# Fitting a minibinder to ribosomal protein S12

One tyrosine stands out on this helical face of 40S ribosomal protein S12 from Chlorarachniophyceae. It is the site's only aromatic residue, set among leucines and bordered by charged side chains. The binder is an 81-residue miniprotein. All structures and outcomes here are computed rather than measured, and real binding may differ.

Target: MADEEPMPDVDEGMEVEPEIKEDGPMDPMEALNLVLQKSLHHDGLARGLREVVKALDRKVAKLCVLSKSCDEPSYVKLVQSLCKQHKIPIIQVPDSKTLGEWVGLATINEEGEPEKVVGCSSAAILNWGQPSKAKEVLMKHIAQSSS

Starting binder: GSSEKDEILLRLAKIISLKDFLAIFLGDDDDDDDDDDDETDEDFMKKMQKRFEKKTGLPFKNFDEFIEFLDLFLDYELENQ

A model of the two together, with the target as the first chain:
């Protein structure tokens, strides 16, 4: 919460982005969800250990997301080791079900709500998709945490 | 025995880079790696165990032993990066 900013309140170039517009400051987890959705819609999202490890090994991953609730330390350590080796930033989310929902591993019922969610312990962004304010917020957050 | 294998695995963990480790089992023919609709992280890692065994000639007693090796190896890797 270090920066108090004079906010431009209106569509000033930055607001030409796709439908995801929320007035006011966006918290980093909200930004991550939106970034994951944009990546998913552009077929640029690796989901689960198999896809994440392959993306990291092939050096095409730009960001990794890990769940704090993963019960298998070796899987987390594998992703962490690859990310450290390739200097890929890591963001953690508190819960595998939340990540599973955000990366599209949920069955949606007739009410439009998640009915069956497959937990996801890791994901990786290979392609950010359309430009977004969410990405800017997320990258700023990452820069502040990694130093 | 198990203790003799543990000694071998520890030596491997000290001399194999993470890149070389992954090349051993991710560099195989990936025709059968395409999408299994229900593939879990555990299923993926069991496939990696089998590929590692095939490439190195180093059999594991079971999947748990492979995971113990991986944990040891990754602890070493994380300490040395």
């Amino acid at each position: 919460m270090a920066d108090e900013e004079p906010m431009p309140d209106v569509d000033e170039g930055m607001e030409v982005e796709p439908e995801i517009k929320e007035d006011g400051p966006m918290d980093p987890m909200e930004a991550l969800n939106l970034v994951l959705q944009k990546s998913l819609h552009h077929d640029g999202l690796a989901r689960g250990l198999r896809e994440v490890v392959k993306a990291l090994d092939r050096k095409v991953a730009k960001l990794c997301v890990l769940s704090k609730s993963c019960d298998e330390p070796s899987y987390v350590k594998l992703v962490q080791s690859l990310c450290k080796q390739h200097k890929i930033p890591i963001i953690q989310v508190p819960d595998s079900k939340t990540l599973g929902e955000w990366v599209g591993l949920a069955t949606i019922n007739e009410e439009g709500e998640p009915e069956k969610v497959v937990g996801c312990s890791s994901a990786a962004i290979l392609n950010w998709g359309q430009p977004s304010k969410a990405k800017e917020v997320l990258m700023k957050h990452i820069a502040q945490s990694s130093s | 025995g198990s203790s003799e294998k543990d000694e071998i695995l520890l030596r491997l963990a000290k001399i194999i880079s993470l890149k070389d480790f992954l090349a051993i089992f991710l560099g195989d023919d990936d025709d059968d790696d395409d999408d299994d609709d229900d593939e879990t992280d555990e299923d993926f890692m069991k496939k990696m165990q089998k590929r590692f065994e095939k490439k190195t000639g180093l059999p594991f007693k079971n999947f748990d032993e492979f995971i113990e090796f991986l944990d040891l190896f990754l602890d070493y890797e994380l300490e040395n990066q």

Initially, binder helix 2 rests on target V53, K54, D57, S81 and L82. Helix 3 covers target L49, R50 and the tyrosine, Y75, while helix 4 runs from target S74 to K84. Each mutant is compared with the baseline, the best design so far. Mutated positions always belong to the binder.

## Helix 4 and the acidic loop

The first mutant combines I to K at position 67 with L to F at position 74. Computed binding is about level. K67 forms a salt bridge with target E72, which the isoleucine only grazed. F74 keeps the leucine's contacts with target K77 and L78 and adds S81. Binder L26 loses its contact with target K54, so gains and losses may cancel.

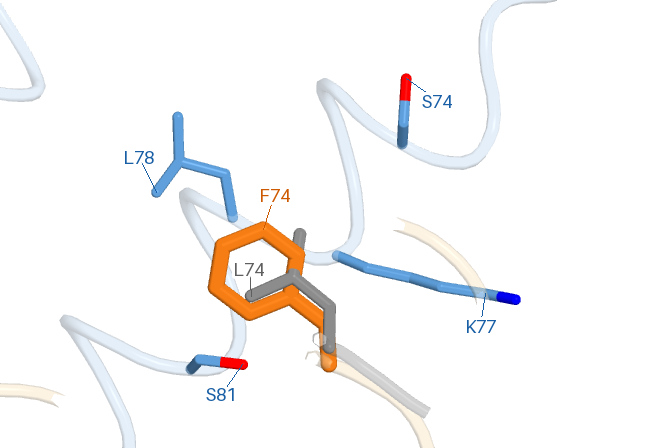
L to F at position 74 near target K77, L78 and S81, with the old side chain gray, the new one orange and the target blue. These views use one predicted model apiece and draw its polar contacts as dashes; only those that persist from model to model count as bonds in the text.

With D to L at position 35 and E to I at position 39, the predicted effect is neutral. Both loop acids only brushed target R50, and their hydrophobic replacements rest against it. However, binder D33 loses its salt bridge to target K54.

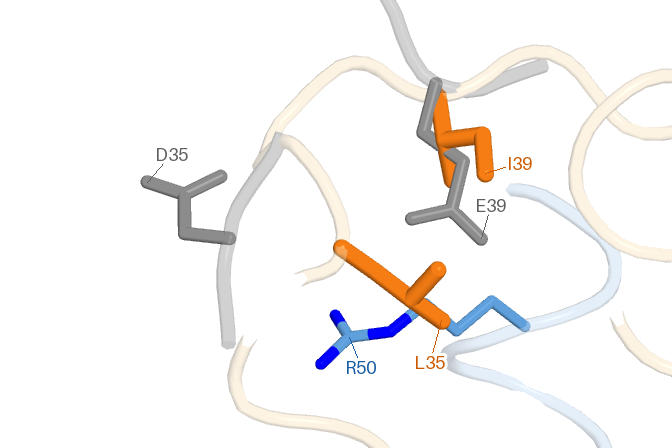
D to L at position 35 and E to I at position 39 beside target R50.

## Around the target's leucines

Changing D to Q at position 34 and F to E at position 44 gives a far poorer predicted binder. Position 34 had little contact to lose, but F44 lay against target L49 and R50, and E44 hardly reaches the arginine. Losing the ring's broad nonpolar surface is the likely cause, though the mutations are not tested separately.

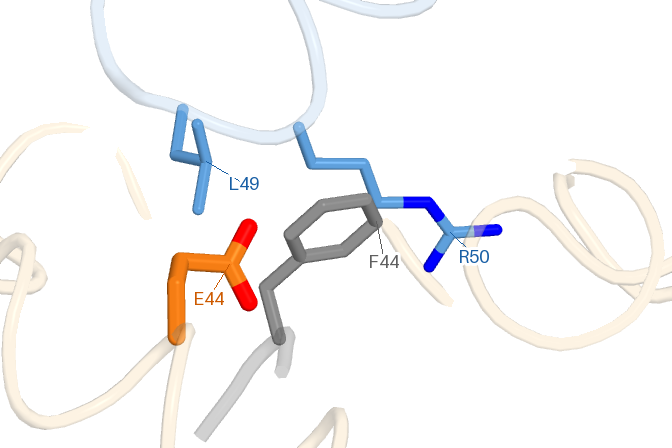
F to E at position 44 beside target L49 and R50.

Next come L to M at position 22 and L to F at position 74. Computed binding goes up, and this becomes the baseline. Where binder L22 touched target L82, the longer, flexible methionine spans target L78 and L82. F74 again adds target S81. Together they plausibly cover this hydrophobic patch more fully, though neither can take sole credit.

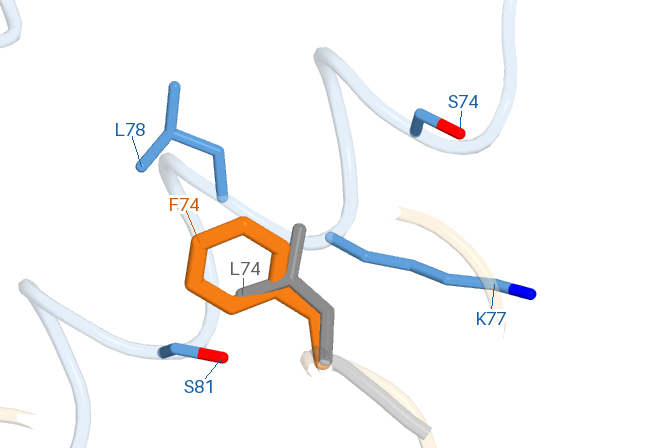
L to F at position 74 among target S74, K77, L78 and S81.

The pairing of E to L at position 39 and E to Q at position 77 is equivalent by the score. Binder E39, which bridges to target R50 in this baseline, gives up that charge pair with no evident cost. Position 77 only skims target S81 either way.

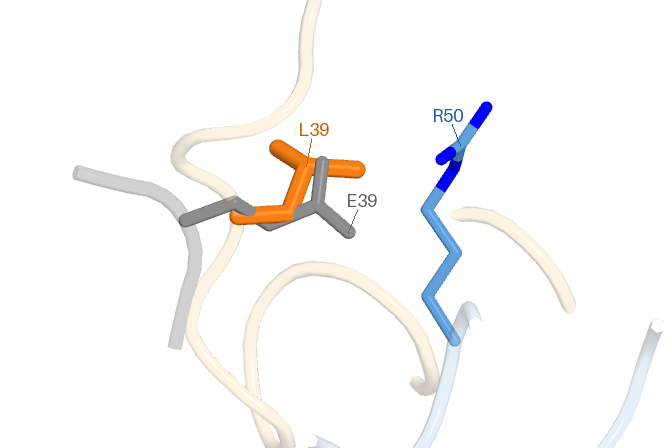
E to L at position 39 near target R50.

For L to I at position 26 with F to Y at position 74, the predicted effect is strongly negative. I26 keeps the leucine's partners, target V53, K54 and D57. But the binder shifts: Y74 leaves target K77, L78 and S81 for L82 and Q85, and binder M22 and M45 both lose target L78. The added hydroxyl may fit poorly in the old spot, although the branched isoleucine could also contribute.

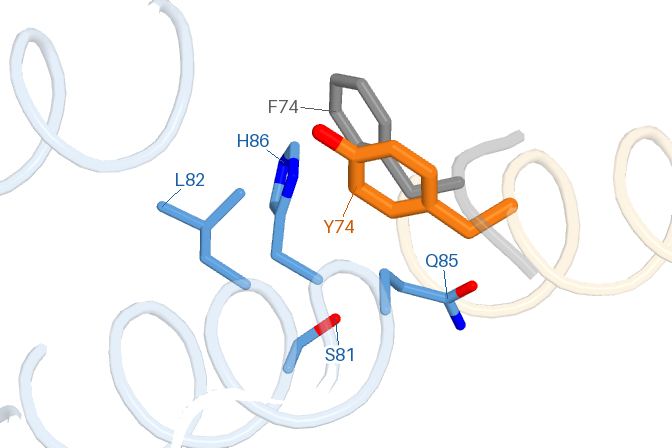
F to Y at position 74 near target S81, L82 and Q85, with the old binder laid onto the new pose.

## The charged edge and outlying positions

A mutant with I to K at position 67 and D to S at position 75 is superior by the score and becomes the baseline. K67 replaces a backbone hydrogen bond to target S74 with a salt bridge to target E72. S75 hydrogen-bonds to target K77, replacing the aspartate's salt bridge, while binder D71 still pairs with that lysine. One acid may be enough there. Since K67 also appeared in a neutral mutant, the gain may depend on S75 or on the combination.

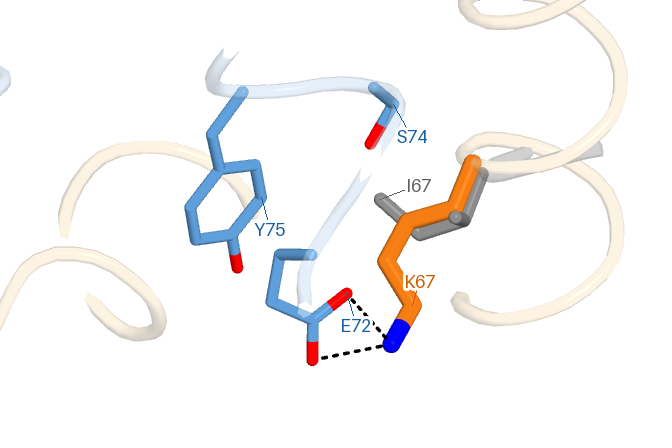
I to K at position 67 near target E72, S74 and Y75.

Computed binding holds steady after D to E at position 36 and E to K at position 68. Neither position has a lasting target contact before or after, although nearby binder D35 loses a salt bridge to target R50.

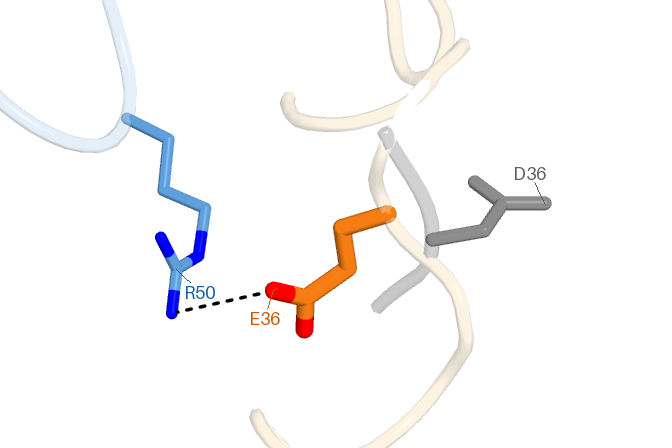
D to E at position 36 near target R50.

Introducing G to N at position 1 and F to Y at position 73 makes little predicted difference. Old and new residues alike lie outside the interface.

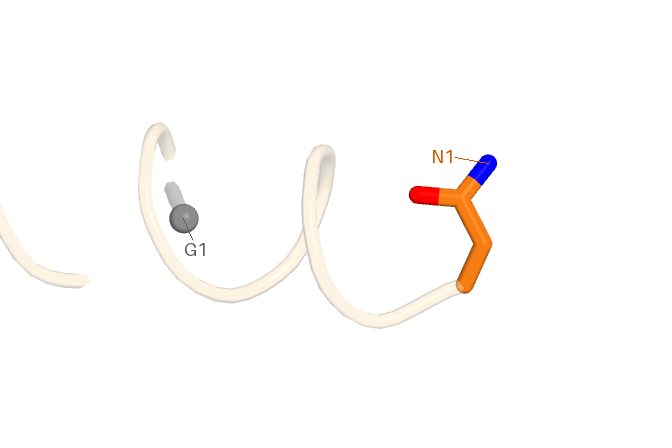
G to N at position 1, with no target residue close enough to draw.

The mutant carrying P to I at position 59 and D to E at position 71 ties the baseline by the score. Position 59 stays clear of the target. The longer E71 lies against target P73, S74 and K77 but loses the salt bridge to K77, apparently an even trade.

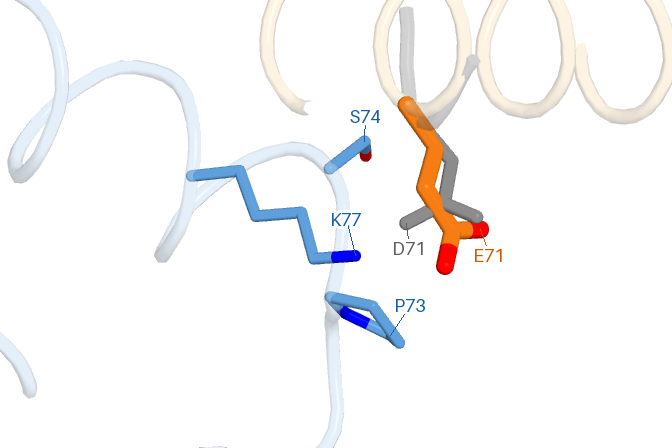
D to E at position 71 beside target P73, S74 and K77.

## Where helices 2 and 4 meet the target

With L to F at position 26 and F to R at position 74, computed binding goes down sharply. No reliable pose emerges, so new contacts cannot be read. Binder L26 had rested on target V53 and D57, and F74 on target K77, L78 and S81. An arginine beside a lysine and a leucine could suffer both repulsion and burial of its charge, while F26 may be too bulky.

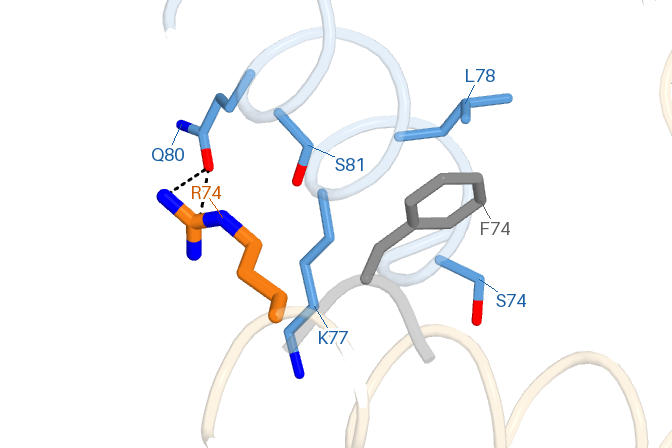
F to R at position 74 near target K77, L78 and S81.

Combining K to N at position 61 with D to E at position 71 yields a comparable predicted binder. Position 61 makes no steady contact, and E71 again exchanges its salt bridge for broader contact with target P73, S74 and K77.

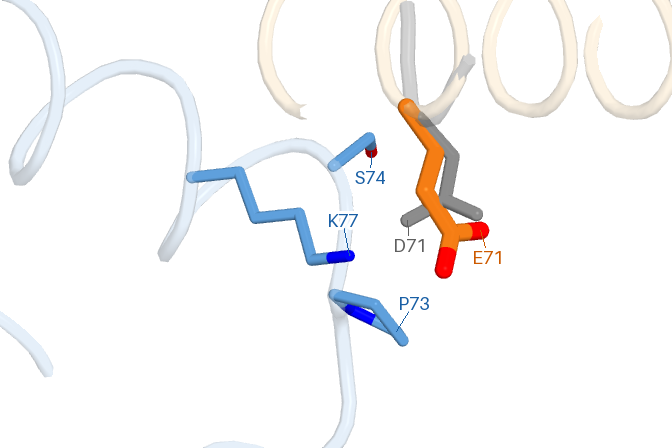
D to E at position 71 with target P73, S74 and K77.

The predicted effect of D to E at position 36 and K to R at position 50 is negligible. Both preserve charge, and neither engages the target. Binder E39 takes over from D35 in pairing with target R50, suggesting these loop acids are interchangeable.

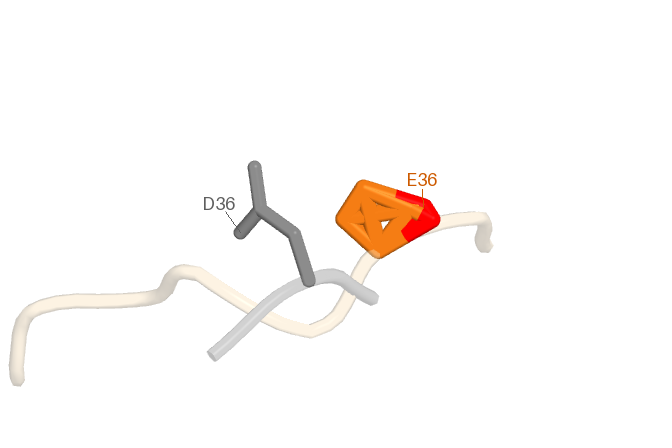
D to E at position 36, with no target residue close enough to draw.

After K to S at position 19 and K to R at position 50, computed binding is essentially unchanged. S19 hydrogen-bonds to target Q85, which the lysine scarcely reached, and position 50 remains uninvolved. A bond at the rim may add little because water can supply the same.

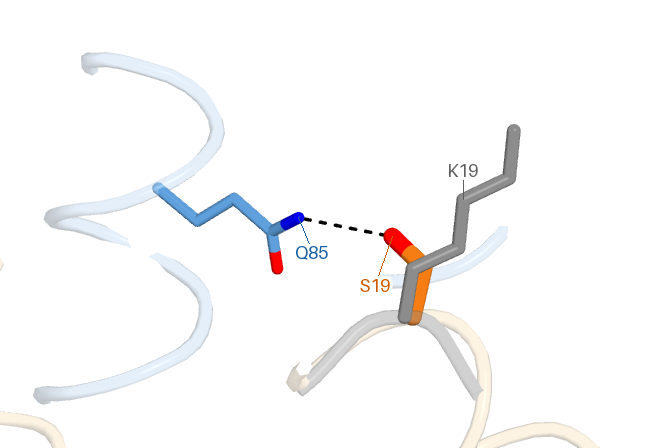
K to S at position 19 beside target Q85.

Swapping E to Q at position 42 and D to N at position 71 leaves the design on a par by the score. Position 42 still only grazes target Y75. N71 stays against target K77 with a hydrogen bond in place of the salt bridge, so the charge appears dispensable.

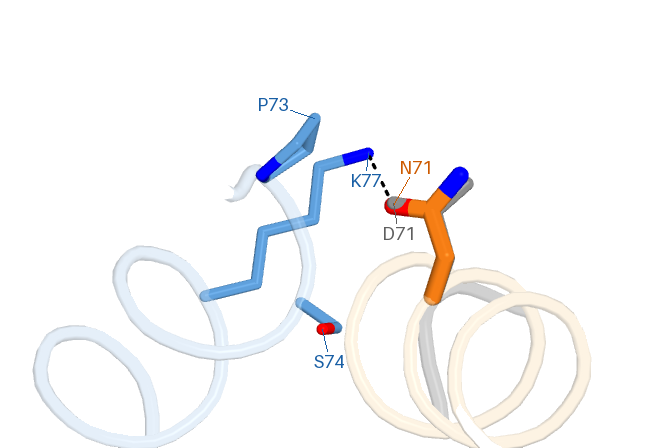
D to N at position 71 beside target P73, S74 and K77.

The mutant with K to M at position 67 and F to L at position 74 is a poorer predicted binder. M67 touches target E72 and Y75 and makes a backbone hydrogen bond to target S74, but cannot form the salt bridge. The smaller L74 loses target S81, and binder F25 loses target L78. Either the missing charge pair or the thinner packing could be responsible.

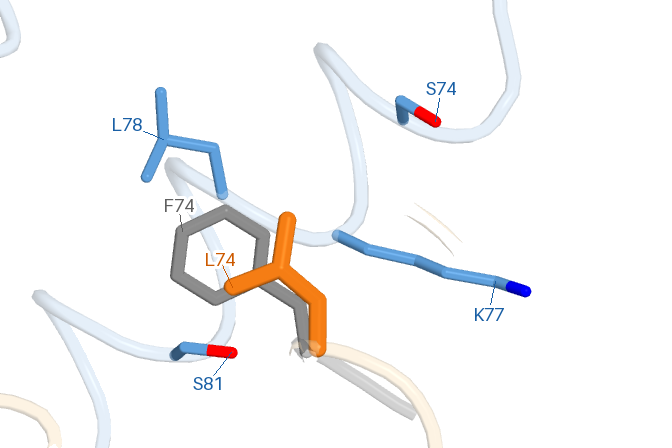
F to L at position 74 among target K77, L78 and S81.

## The arginine and glutamine flanks

Making K to N at position 19 and E to W at position 39 has no clear predicted effect. N19 hydrogen-bonds to target Q85 and W39 leans on target R50, where both old residues made only glancing contact. Extra contacts at these edges seem to count for little.

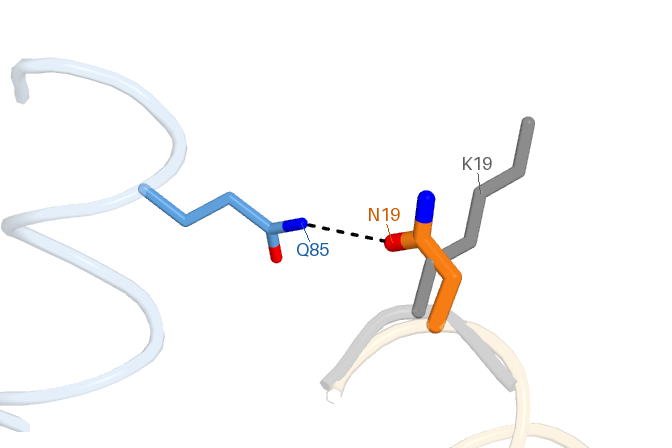
K to N at position 19 beside target Q85.

With F to L at position 44 and Q to E at position 81, the design is far inferior by the score. L44 still touches target L49 and R50, though with a smaller side chain, and binder M45 loses target L78. Binder Q81 had hydrogen-bonded to the backbone of target S81 and Q85. Glutamate lacks the amide donor, and E81 keeps only its packing against target K84. Either change could explain the drop.

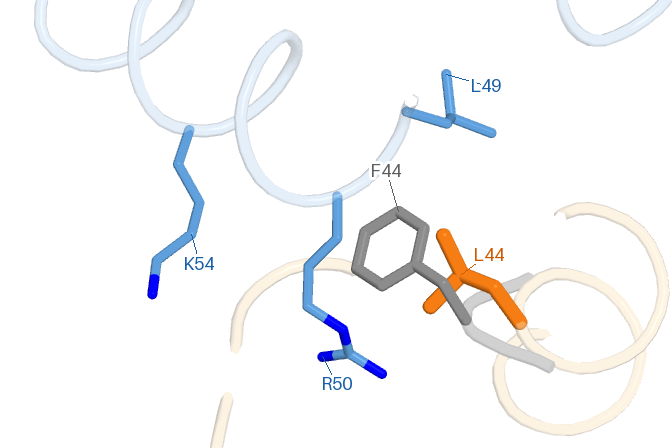
F to L at position 44 near target L49, R50 and K54.

## What the target wants

The best design carries L to M at position 22, I to K at position 67, L to F at position 74 and D to S at position 75. It is a far better predicted binder than the start, with a confidently modelled interface.

Final binder: GSSEKDEILLRLAKIISLKDFMAIFLGDDDDDDDDDDDETDEDFMKKMQKRFEKKTGLPFKNFDEFKEFLDLFFSYELENQ

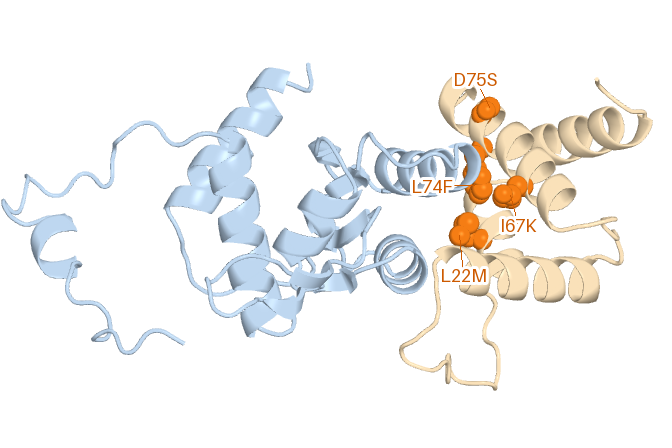
The final complex, with the target pale blue, the binder pale orange and the changed side chains as orange spheres.

The predictions favor a hydrophobic center. Binder M22, F25, M45 and F74 surround target L78, with L18 and M22 on target L82, L26 on target V53 and F44 on target L49 and R50. Binder D41 hydrogen-bonds to the backbone of target L49 and, with M45, covers target Y75.

Around that center, they favor lysine at binder position 67 for target E72, and polar residues at binder positions 71 and 75 for target K77, neither of which needs to be acidic. Binder L78 and Q81 hold the far end near target K84, with the glutamine's amide bonding to backbone. The tested changes in the acidic loop and at position 19 offer no predicted gain.

Because mutations come in pairs, the cautions are inferences. The predictions argue against shrinking or charging binder F44, putting tyrosine or arginine at position 74, disturbing L26, or removing the amide from Q81.